A binder for this site has to cover a long, narrow strip of hydrophobic side chains on a helix while accommodating the acidic and basic residues that flank it. The target is a winged helix-turn-helix domain-containing protein from Streptomyces, possibly just one domain of it, and the site lies toward its C-terminus. All structures here are computed models of the complex, and the binding outcomes are predictions drawn from them, not measurements.

Target sequence: MNEKIADDLQRDIETGKYEPGTKLPAVRTIAERFGVAPGTATKALQLLAQRGVVRPDSTRGYFVRAQPERQAQTEPSAEFTAIMQQIETIRAHLTRLDERLQEVEQARRSD

Starting design, a 65-residue minibinder with two helices: SERERQEARDVRQRKRQVAELKDALDRWEAAVRADDHRQMAKYPSLAFKKHSDFVVFSARVIASQ

Modelled complex:
């Protein structure tokens, strides 16, 4: 559960709902949004900190990092890998559609 | 016959649409490679906004996620 919440919050950060360098909503607000106990929301924020997406600031809360920690120069990110796999899947479907359209043309010609 | 001519026009139109989507996919791939973390979530919608067949991606392929 807390991992799913962390994934959702990370997606919000990556899509620009929370700008880099800004403070995330309070734990209570996050818990209310996801319908969970505050302790679960806290665990989700701790996961985000472990991932390097946010940084804890004393007891004031969590801030979105201005620079993603996953900027390891030669290491492909999990998001990059997933998107490239999705692109290849889509490309294969388009190629298959093109082949089916060619078959329709050939079948009509062969009549 | 009129039906046969219409079907031939439909097939040509669909082949054109596939070619346009392949080109958009190539542009999306290039954008992802150029910016592998900040732009990834934005480019699927940007790359395919111009195509009336954007639903082709969402209904069949993207839903498999």
């Amino acid at each position: 559960m807390n991992e799913k919440i962390a994934d959702d919050l990370q997606r919000d950060i990556e899509t620009g709902k929370y700008e880099p360098g800004t403070k995330l909503p309070a734990v209570r607000t996050i818990a209310e949004r996801f319908g969970v106990a505050p302790g679960t929301a806290t665990k989700a924020l701790q996961l985000l900190a472990q991932r390097g997406v946010v940084r804890p600031d004393s007891t004031r809360g969590y801030f979105v990092r201005a620079q993603p920690e996953r900027q390891a120069q030669t290491e492909p990110s999990a998001e990059f890998t997933a998107i490239m796999q999705q692109i290849e899947t889509i490309r294969a479907h388009l190629t298959r559609l093109d082949e089916r359209l060619q078959e329709v043309e050939q079948a009509r010609r062969s009549d | 016959s009129e039906r046969e001519r219409q079907e031939a026009r439909d097939v040509r139109q669909r082949k054109r649409q596939v070619a346009e989507l392949k080109d958009a996919l190539d542009r999306w791939e290039a954008a992802v490679r150029a910016d592998d973390h900040r732009q990834m979530a934005k480019y699927p919608s940007l790359a395919f906004k111009k195509h009336s067949d954007f639903v082709v991606f969402s209904a069949r392929v993207i839903a498999s996620q």

At the start, the binder's first helix makes most of the contacts. Its Trp28 and Val32 cover the end of the strip around target Phe80, Ile83, Met84 and Ile87, while its Val18, Leu21 and Lys22 meet target Leu94. Salt bridges join binder Asp26 and Glu29 to target Arg91, binder Lys15 to target Glu105, and binder Glu7 to target Arg108. The second helix contributes Val61, against target His93. Each variant makes one substitution in the running best, which is initially this design.

Glutamine 17 to methionine is predicted to be neutral for binding. This position on the binder's first helix has no lasting contact with the target as either residue, so the more hydrophobic side chain has nothing to cover. The pose shifts, but the substitution is not kept.

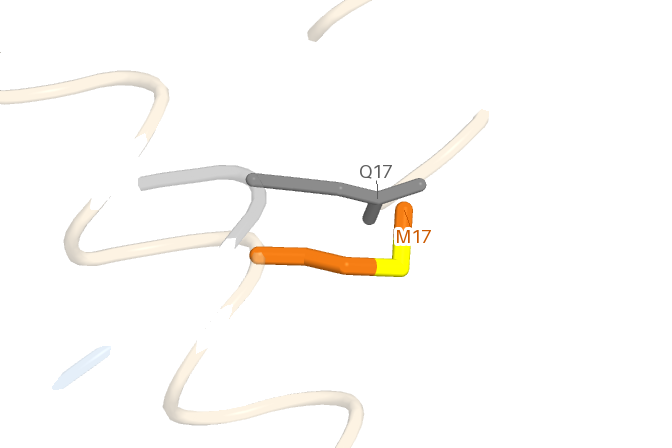
Glutamine 17 to methionine, with the old side chain in gray and the new in orange; target residues, blue in these close-ups, are too distant to appear here. Here and below, any dashes link polar atoms that lie close in one sampled model; the text follows the consensus of the predictions, so the two can differ.

If leucine 25 to isoleucine is introduced, the predicted verdict is no change. Both isomers sit on the first helix against target Ile87, Ile90 and Arg91, despite some movement of the pose. Moving the branch point apparently matters little when hydrophobic bulk is preserved. Leu25 stays.

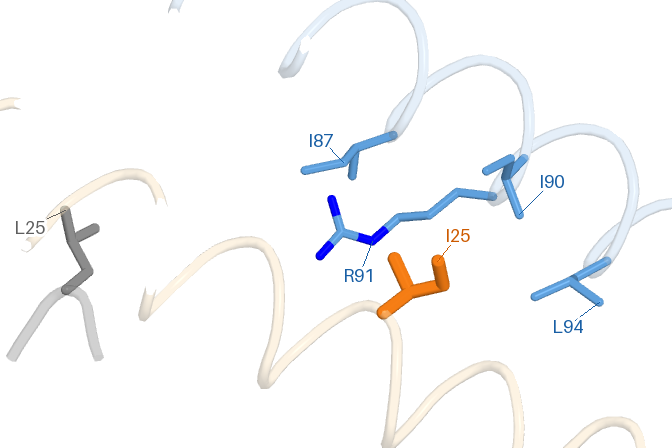
Leucine 25 to isoleucine, with target Ile87, Ile90, Arg91 and Leu94.

Arginine 33 to lysine is binding-neutral in the model. Near the end of the first helix, the arginine grazes target Phe80 and Met84; the lysine, in a shifted pose, brushes only Met84. One long, flexible cation seems to serve as well as another at this edge, and the arginine is retained.

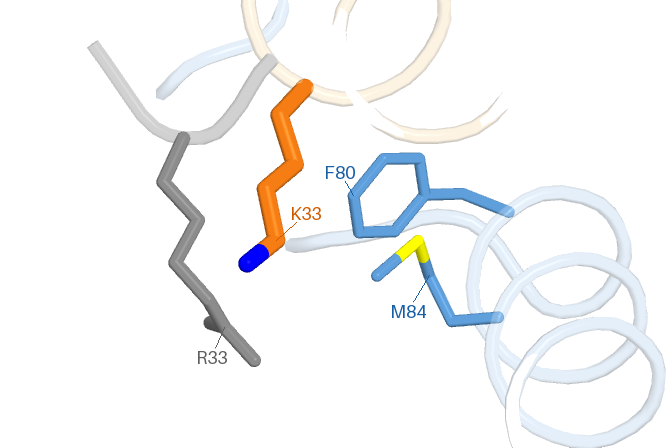
Arginine 33 to lysine, beside target Phe80 and Met84.

Glutamate 29 to proline is predicted to be unfavorable for binding, and is dropped. The glutamate lies against target Met84 and Ile87 and pairs with Arg91, although it is also near the like charge of Glu88. With proline, the binder cannot be placed reliably. Proline lacks the backbone NH needed for helical hydrogen bonding, so it may distort the first helix where it meets the target, besides removing the salt bridge.

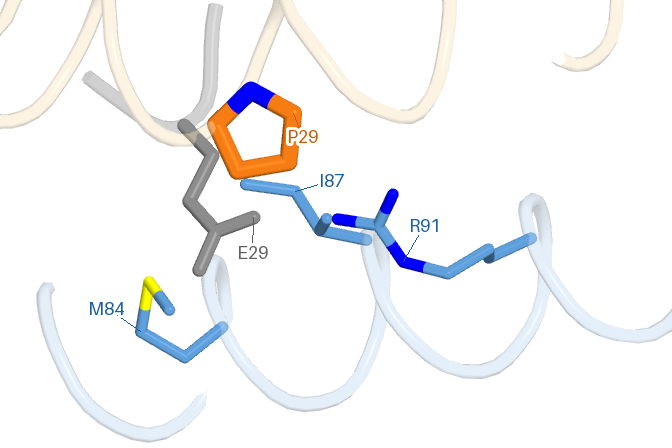
Proline in place of glutamate 29, overlaid on the earlier pose with target Met84, Ile87 and Arg91.

With arginine 38 to valine, the expected verdict is no change. Neither residue at this second-helix position engages the target. The pose moves and brings binder Ile62 against target Leu97 and Arg100, but the added packing yields no net predicted benefit, and the variant is set aside.

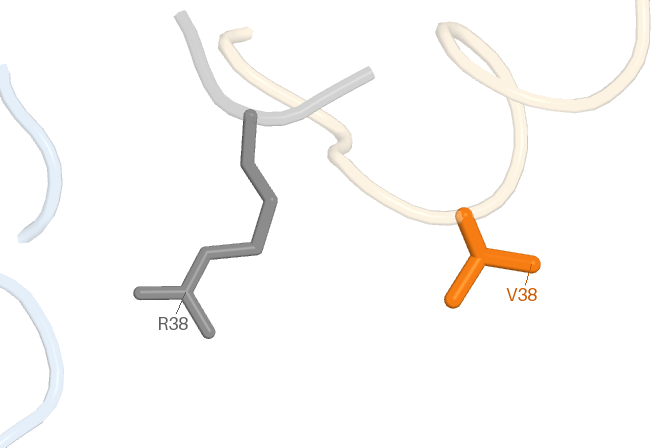
Arginine 38 to valine, with no target residue close enough to draw.

Phenylalanine 57 to methionine is predicted to be binding-neutral. The ring, on the second helix, only skims target Leu94, and the methionine makes no consistent contact, so there is little to lose. Binder Ile62 reaches target Leu97 as the pose shifts. The starting design remains the running best.

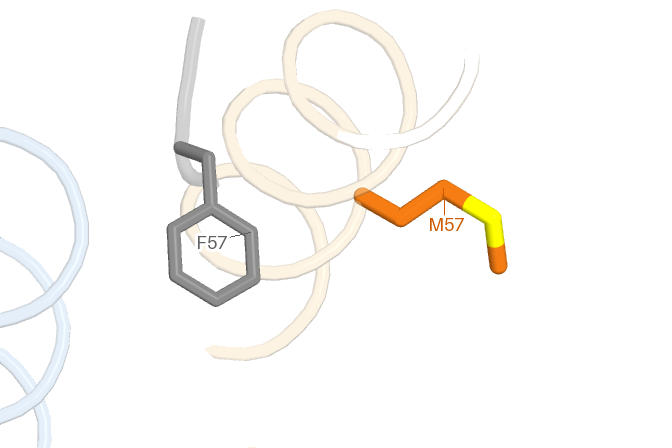
Phenylalanine 57 to methionine, with no target residue in range.

Arginine 38 to glutamate is neutral for modelled binding and is not adopted. The pose changes, but the side chain still makes no regular contact with the target. With a cation, a small hydrophobe and an anion faring alike, position 38 appears to have little say in this interface.

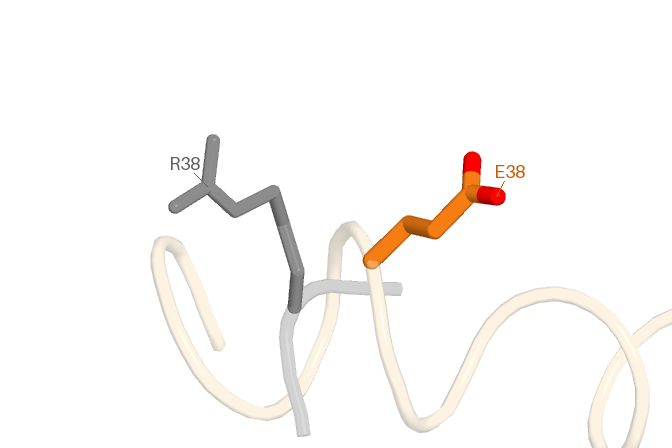
Arginine 38 to glutamate, with no target residue near enough to show.

If arginine 60 to glutamate is introduced, the prediction is again no change. This second-helix residue has no stable partner on the target before or after the accompanying shift in pose, which probably explains why reversing its charge is tolerated. Arg60 stays.

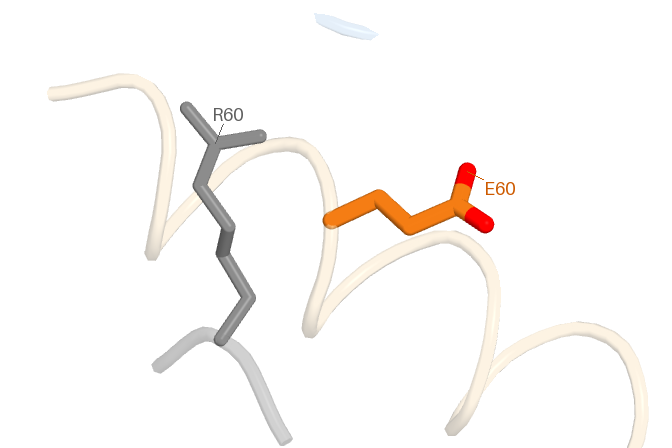
Arginine 60 to glutamate, with no target residue within the view.

Proline 44 to alanine is a large predicted gain for binding, and the variant becomes the running best. Neither residue holds a contact with the target, so the effect looks indirect. Position 44 is in the second helix, where alanine restores a backbone hydrogen-bond donor and may let the helix adopt a more regular shape.

The binder settles into a different pose. Its Arg14 now forms salt bridges with target Asp98 and Glu105, and its His51 packs against target Ile90. In exchange, binder Glu7 and Lys15 lose their bridges to target Arg108 and Glu105, and binder Leu25 leaves target Ile87. These changes arrive together, so none can be credited alone.

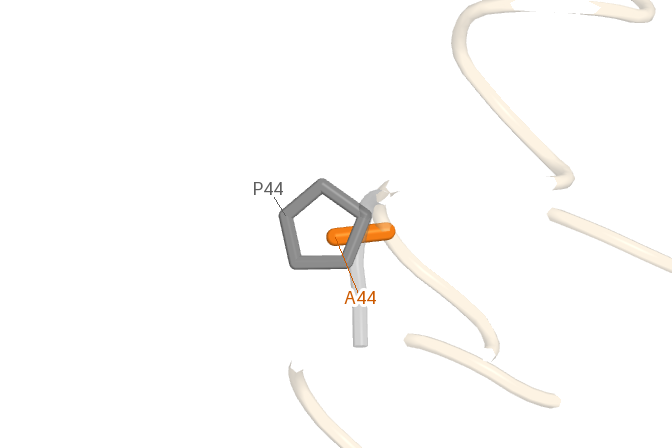
Proline 44 to alanine, with no target residue close enough to be included.

Glutamate 29 to histidine is predicted to be neutral for binding. Histidine keeps the contact with target Met84, while giving up both the salt bridge to Arg91 and the repulsion from Glu88, effects that may roughly cancel. Elsewhere, binder Arg14 gains packing against target Glu105. The salt bridge at position 29 thus seems dispensable here, but the running best keeps its glutamate.

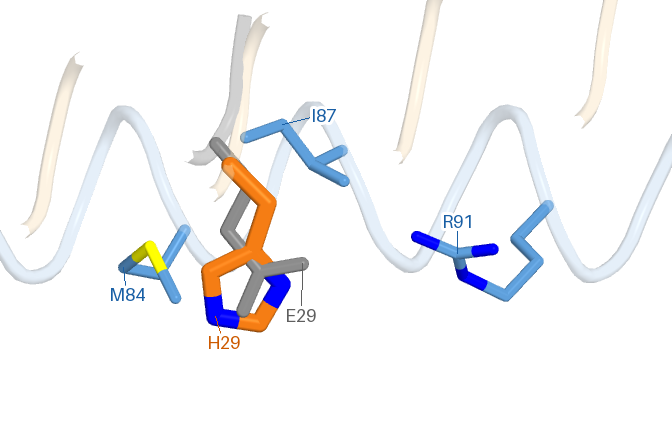
Glutamate 29 to histidine, with target Met84, Ile87 and Arg91.

If valine 32 to alanine is introduced, the predicted verdict is severe impairment. The valine, late in the first helix, nestles among target Phe80, Ile83 and Met84, and the alanine variant has no dependable pose. Removing the valine's methyl groups plausibly leaves this hydrophobic patch underfilled. The substitution is discarded.

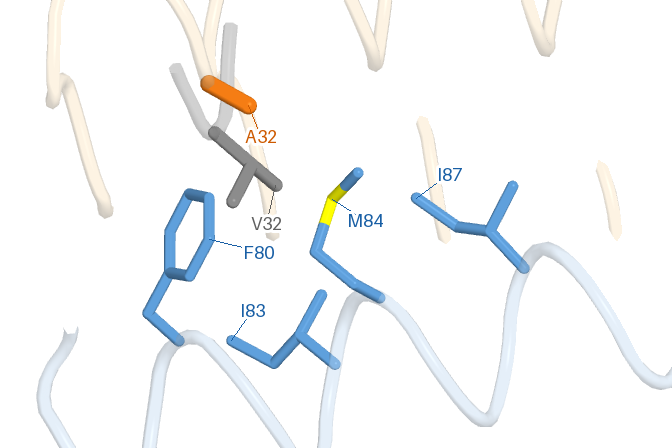
Alanine in place of valine 32, overlaid on the earlier pose with target Phe80, Ile83, Met84 and Ile87.

Valine 32 to leucine is a large loss for predicted binding and is also discarded. The valine's fit against target Phe80, Ile83 and Met84 gives way to an uncertain placement of the binder. Leucine is amply hydrophobic, but it is longer and branches farther from the backbone. Taken with alanine, this suggests that the patch selects for size and shape.

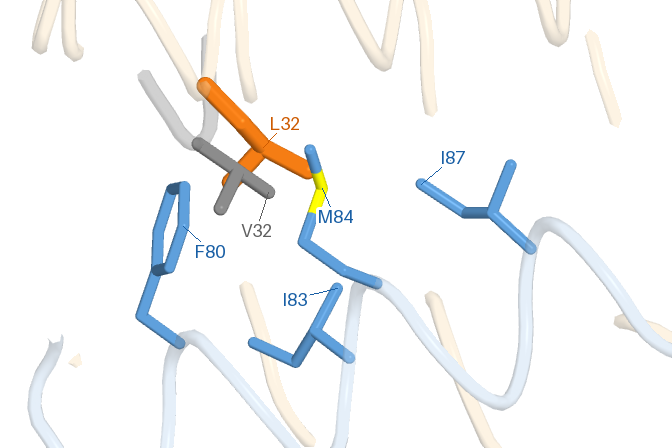
Valine 32 to leucine, with target Phe80, Ile83, Met84 and Ile87.

Arginine 33 to phenylalanine is predicted to be strongly unfavorable for binding, so Arg33 stays. The arginine makes only glancing contact with target Phe80 and Met84, and with the ring there is no trustworthy model of the complex. Such light contacts do not explain so large an effect. Since lysine is tolerated in the starting design, this edge may prefer a flexible, charged side chain to a rigid aromatic one.

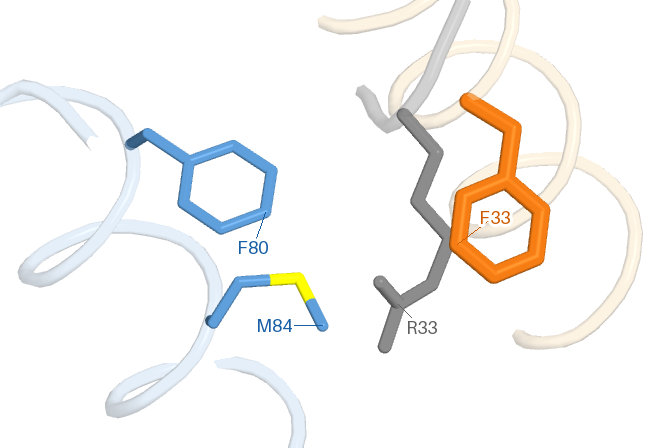
Phenylalanine in place of arginine 33, overlaid on the earlier pose with target Phe80 and Met84.

With serine 58 to alanine, the predicted verdict is improvement, and this variant takes over as the running best. The serine, on the second helix, lies against target Leu97 and Leu101, whereas the alanine touches only Leu101, so added contact is not the explanation. More likely, it helps to remove a hydroxyl from nonpolar surroundings, and alanine's greater helix propensity may contribute.

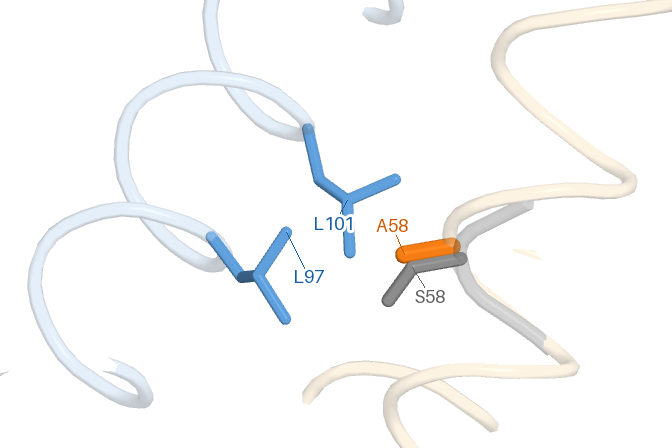
Serine 58 to alanine, with target Leu97 and Leu101.

Phenylalanine 54 to aspartate is a heavy predicted loss for binding and is not carried forward. From the second helix, the ring spans target Leu94, Leu97 and Leu101; with aspartate, no convincing pose emerges. The substitution strips away a broad hydrophobic surface and would put a carboxylate among leucines, near target Asp98. Both are likely to be costly.

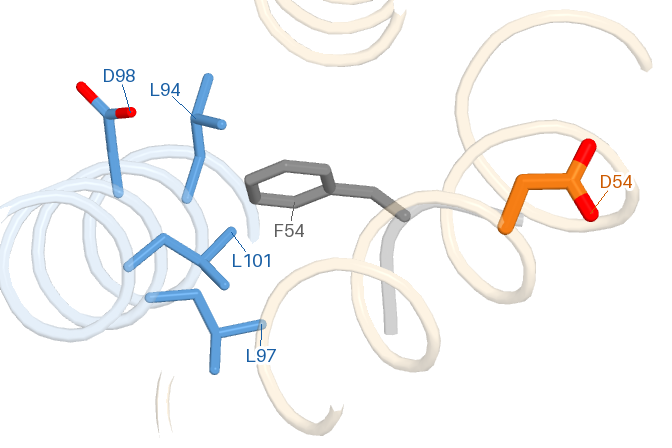
Aspartate in place of phenylalanine 54, overlaid on the earlier pose with target Leu94, Leu97, Asp98 and Leu101.

Glutamate 29 to glutamine is predicted to be very unfavorable for binding, and Glu29 is retained. The glutamate touches target Met84 and bridges to Arg91 beside Glu88, while the glutamine variant cannot be positioned with any confidence. The contacts do not account for this: histidine also gives up the charge and is tolerated, albeit before Ala58 is in place. Even a conservative substitution is hard to anticipate here.

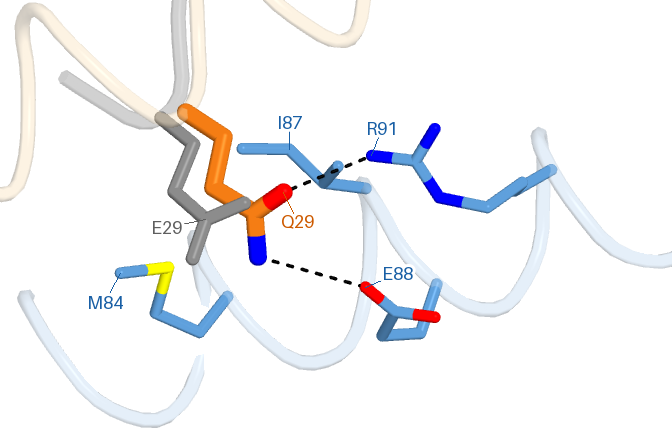
Glutamate 29 to glutamine, with target Met84, Ile87, Glu88 and Arg91.

If phenylalanine 57 to methionine is introduced into the design carrying Ala44 and Ala58, the predicted verdict is improvement, and it becomes the running best. Both side chains now pack against target Leu101, so the list of partners does not explain the gain, though the flexible methionine may fit the leucine more closely. The same substitution is neutral in the starting design, where position 57 hardly reaches the target. Its value seems to depend on how the second helix is seated.

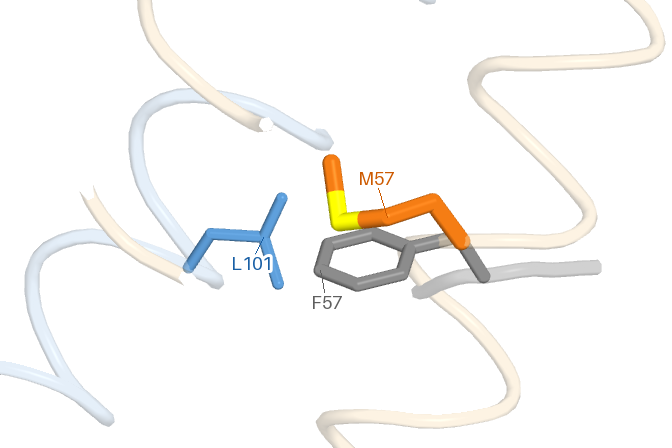
Phenylalanine 57 to methionine, next to target Leu101.

The overall best design combines proline 44 to alanine, serine 58 to alanine and phenylalanine 57 to methionine. It is predicted to bind far better than the starting design, and its interface is modelled with confidence.

Final sequence: SERERQEARDVRQRKRQVAELKDALDRWEAAVRADDHRQMAKYASLAFKKHSDFVVMAARVIASQ

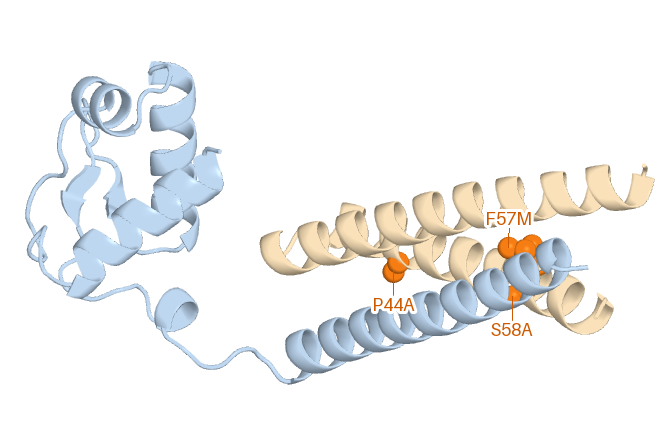
The final complex, with the target in pale blue, the binder in pale orange and the side chains that differ from the start as orange spheres.

For this target, the predictions favor a binder that lays both helices along the hydrophobic strip. At one end, target Phe80, Ile83 and Met84 call for a compact, branched side chain at binder position 32, where valine outperforms both alanine and leucine. In the final model, binder Trp28 covers target Ile83 and Ile87, and binder Leu25, Phe48 and His51 surround target Ile90. Farther along, target Leu94, Leu97 and Leu101 appear to want a large hydrophobe at binder position 54, with a flexible one at 57 and a small nonpolar residue at 58.

Complementary charges line the modelled interface: binder Arg14 pairs with target Asp98 and Glu105, binder Asp26 and Glu29 with target Arg91, binder Asp10 with target Arg108, and binder Arg3 with target Asp111. Of these binder positions only 29 is varied, and it accepts glutamate or histidine.

The predictions argue against proline within the helices at binder positions 29 and 44, glutamine at 29, phenylalanine at 33 and aspartate at 54. The substitutions tried at 17, 38 and 60, away from the target, make little predicted difference. Yet the largest predicted gain also comes from outside the interface, at 44, which suggests that this site rewards a well-formed second helix as well as suitable side chains on it.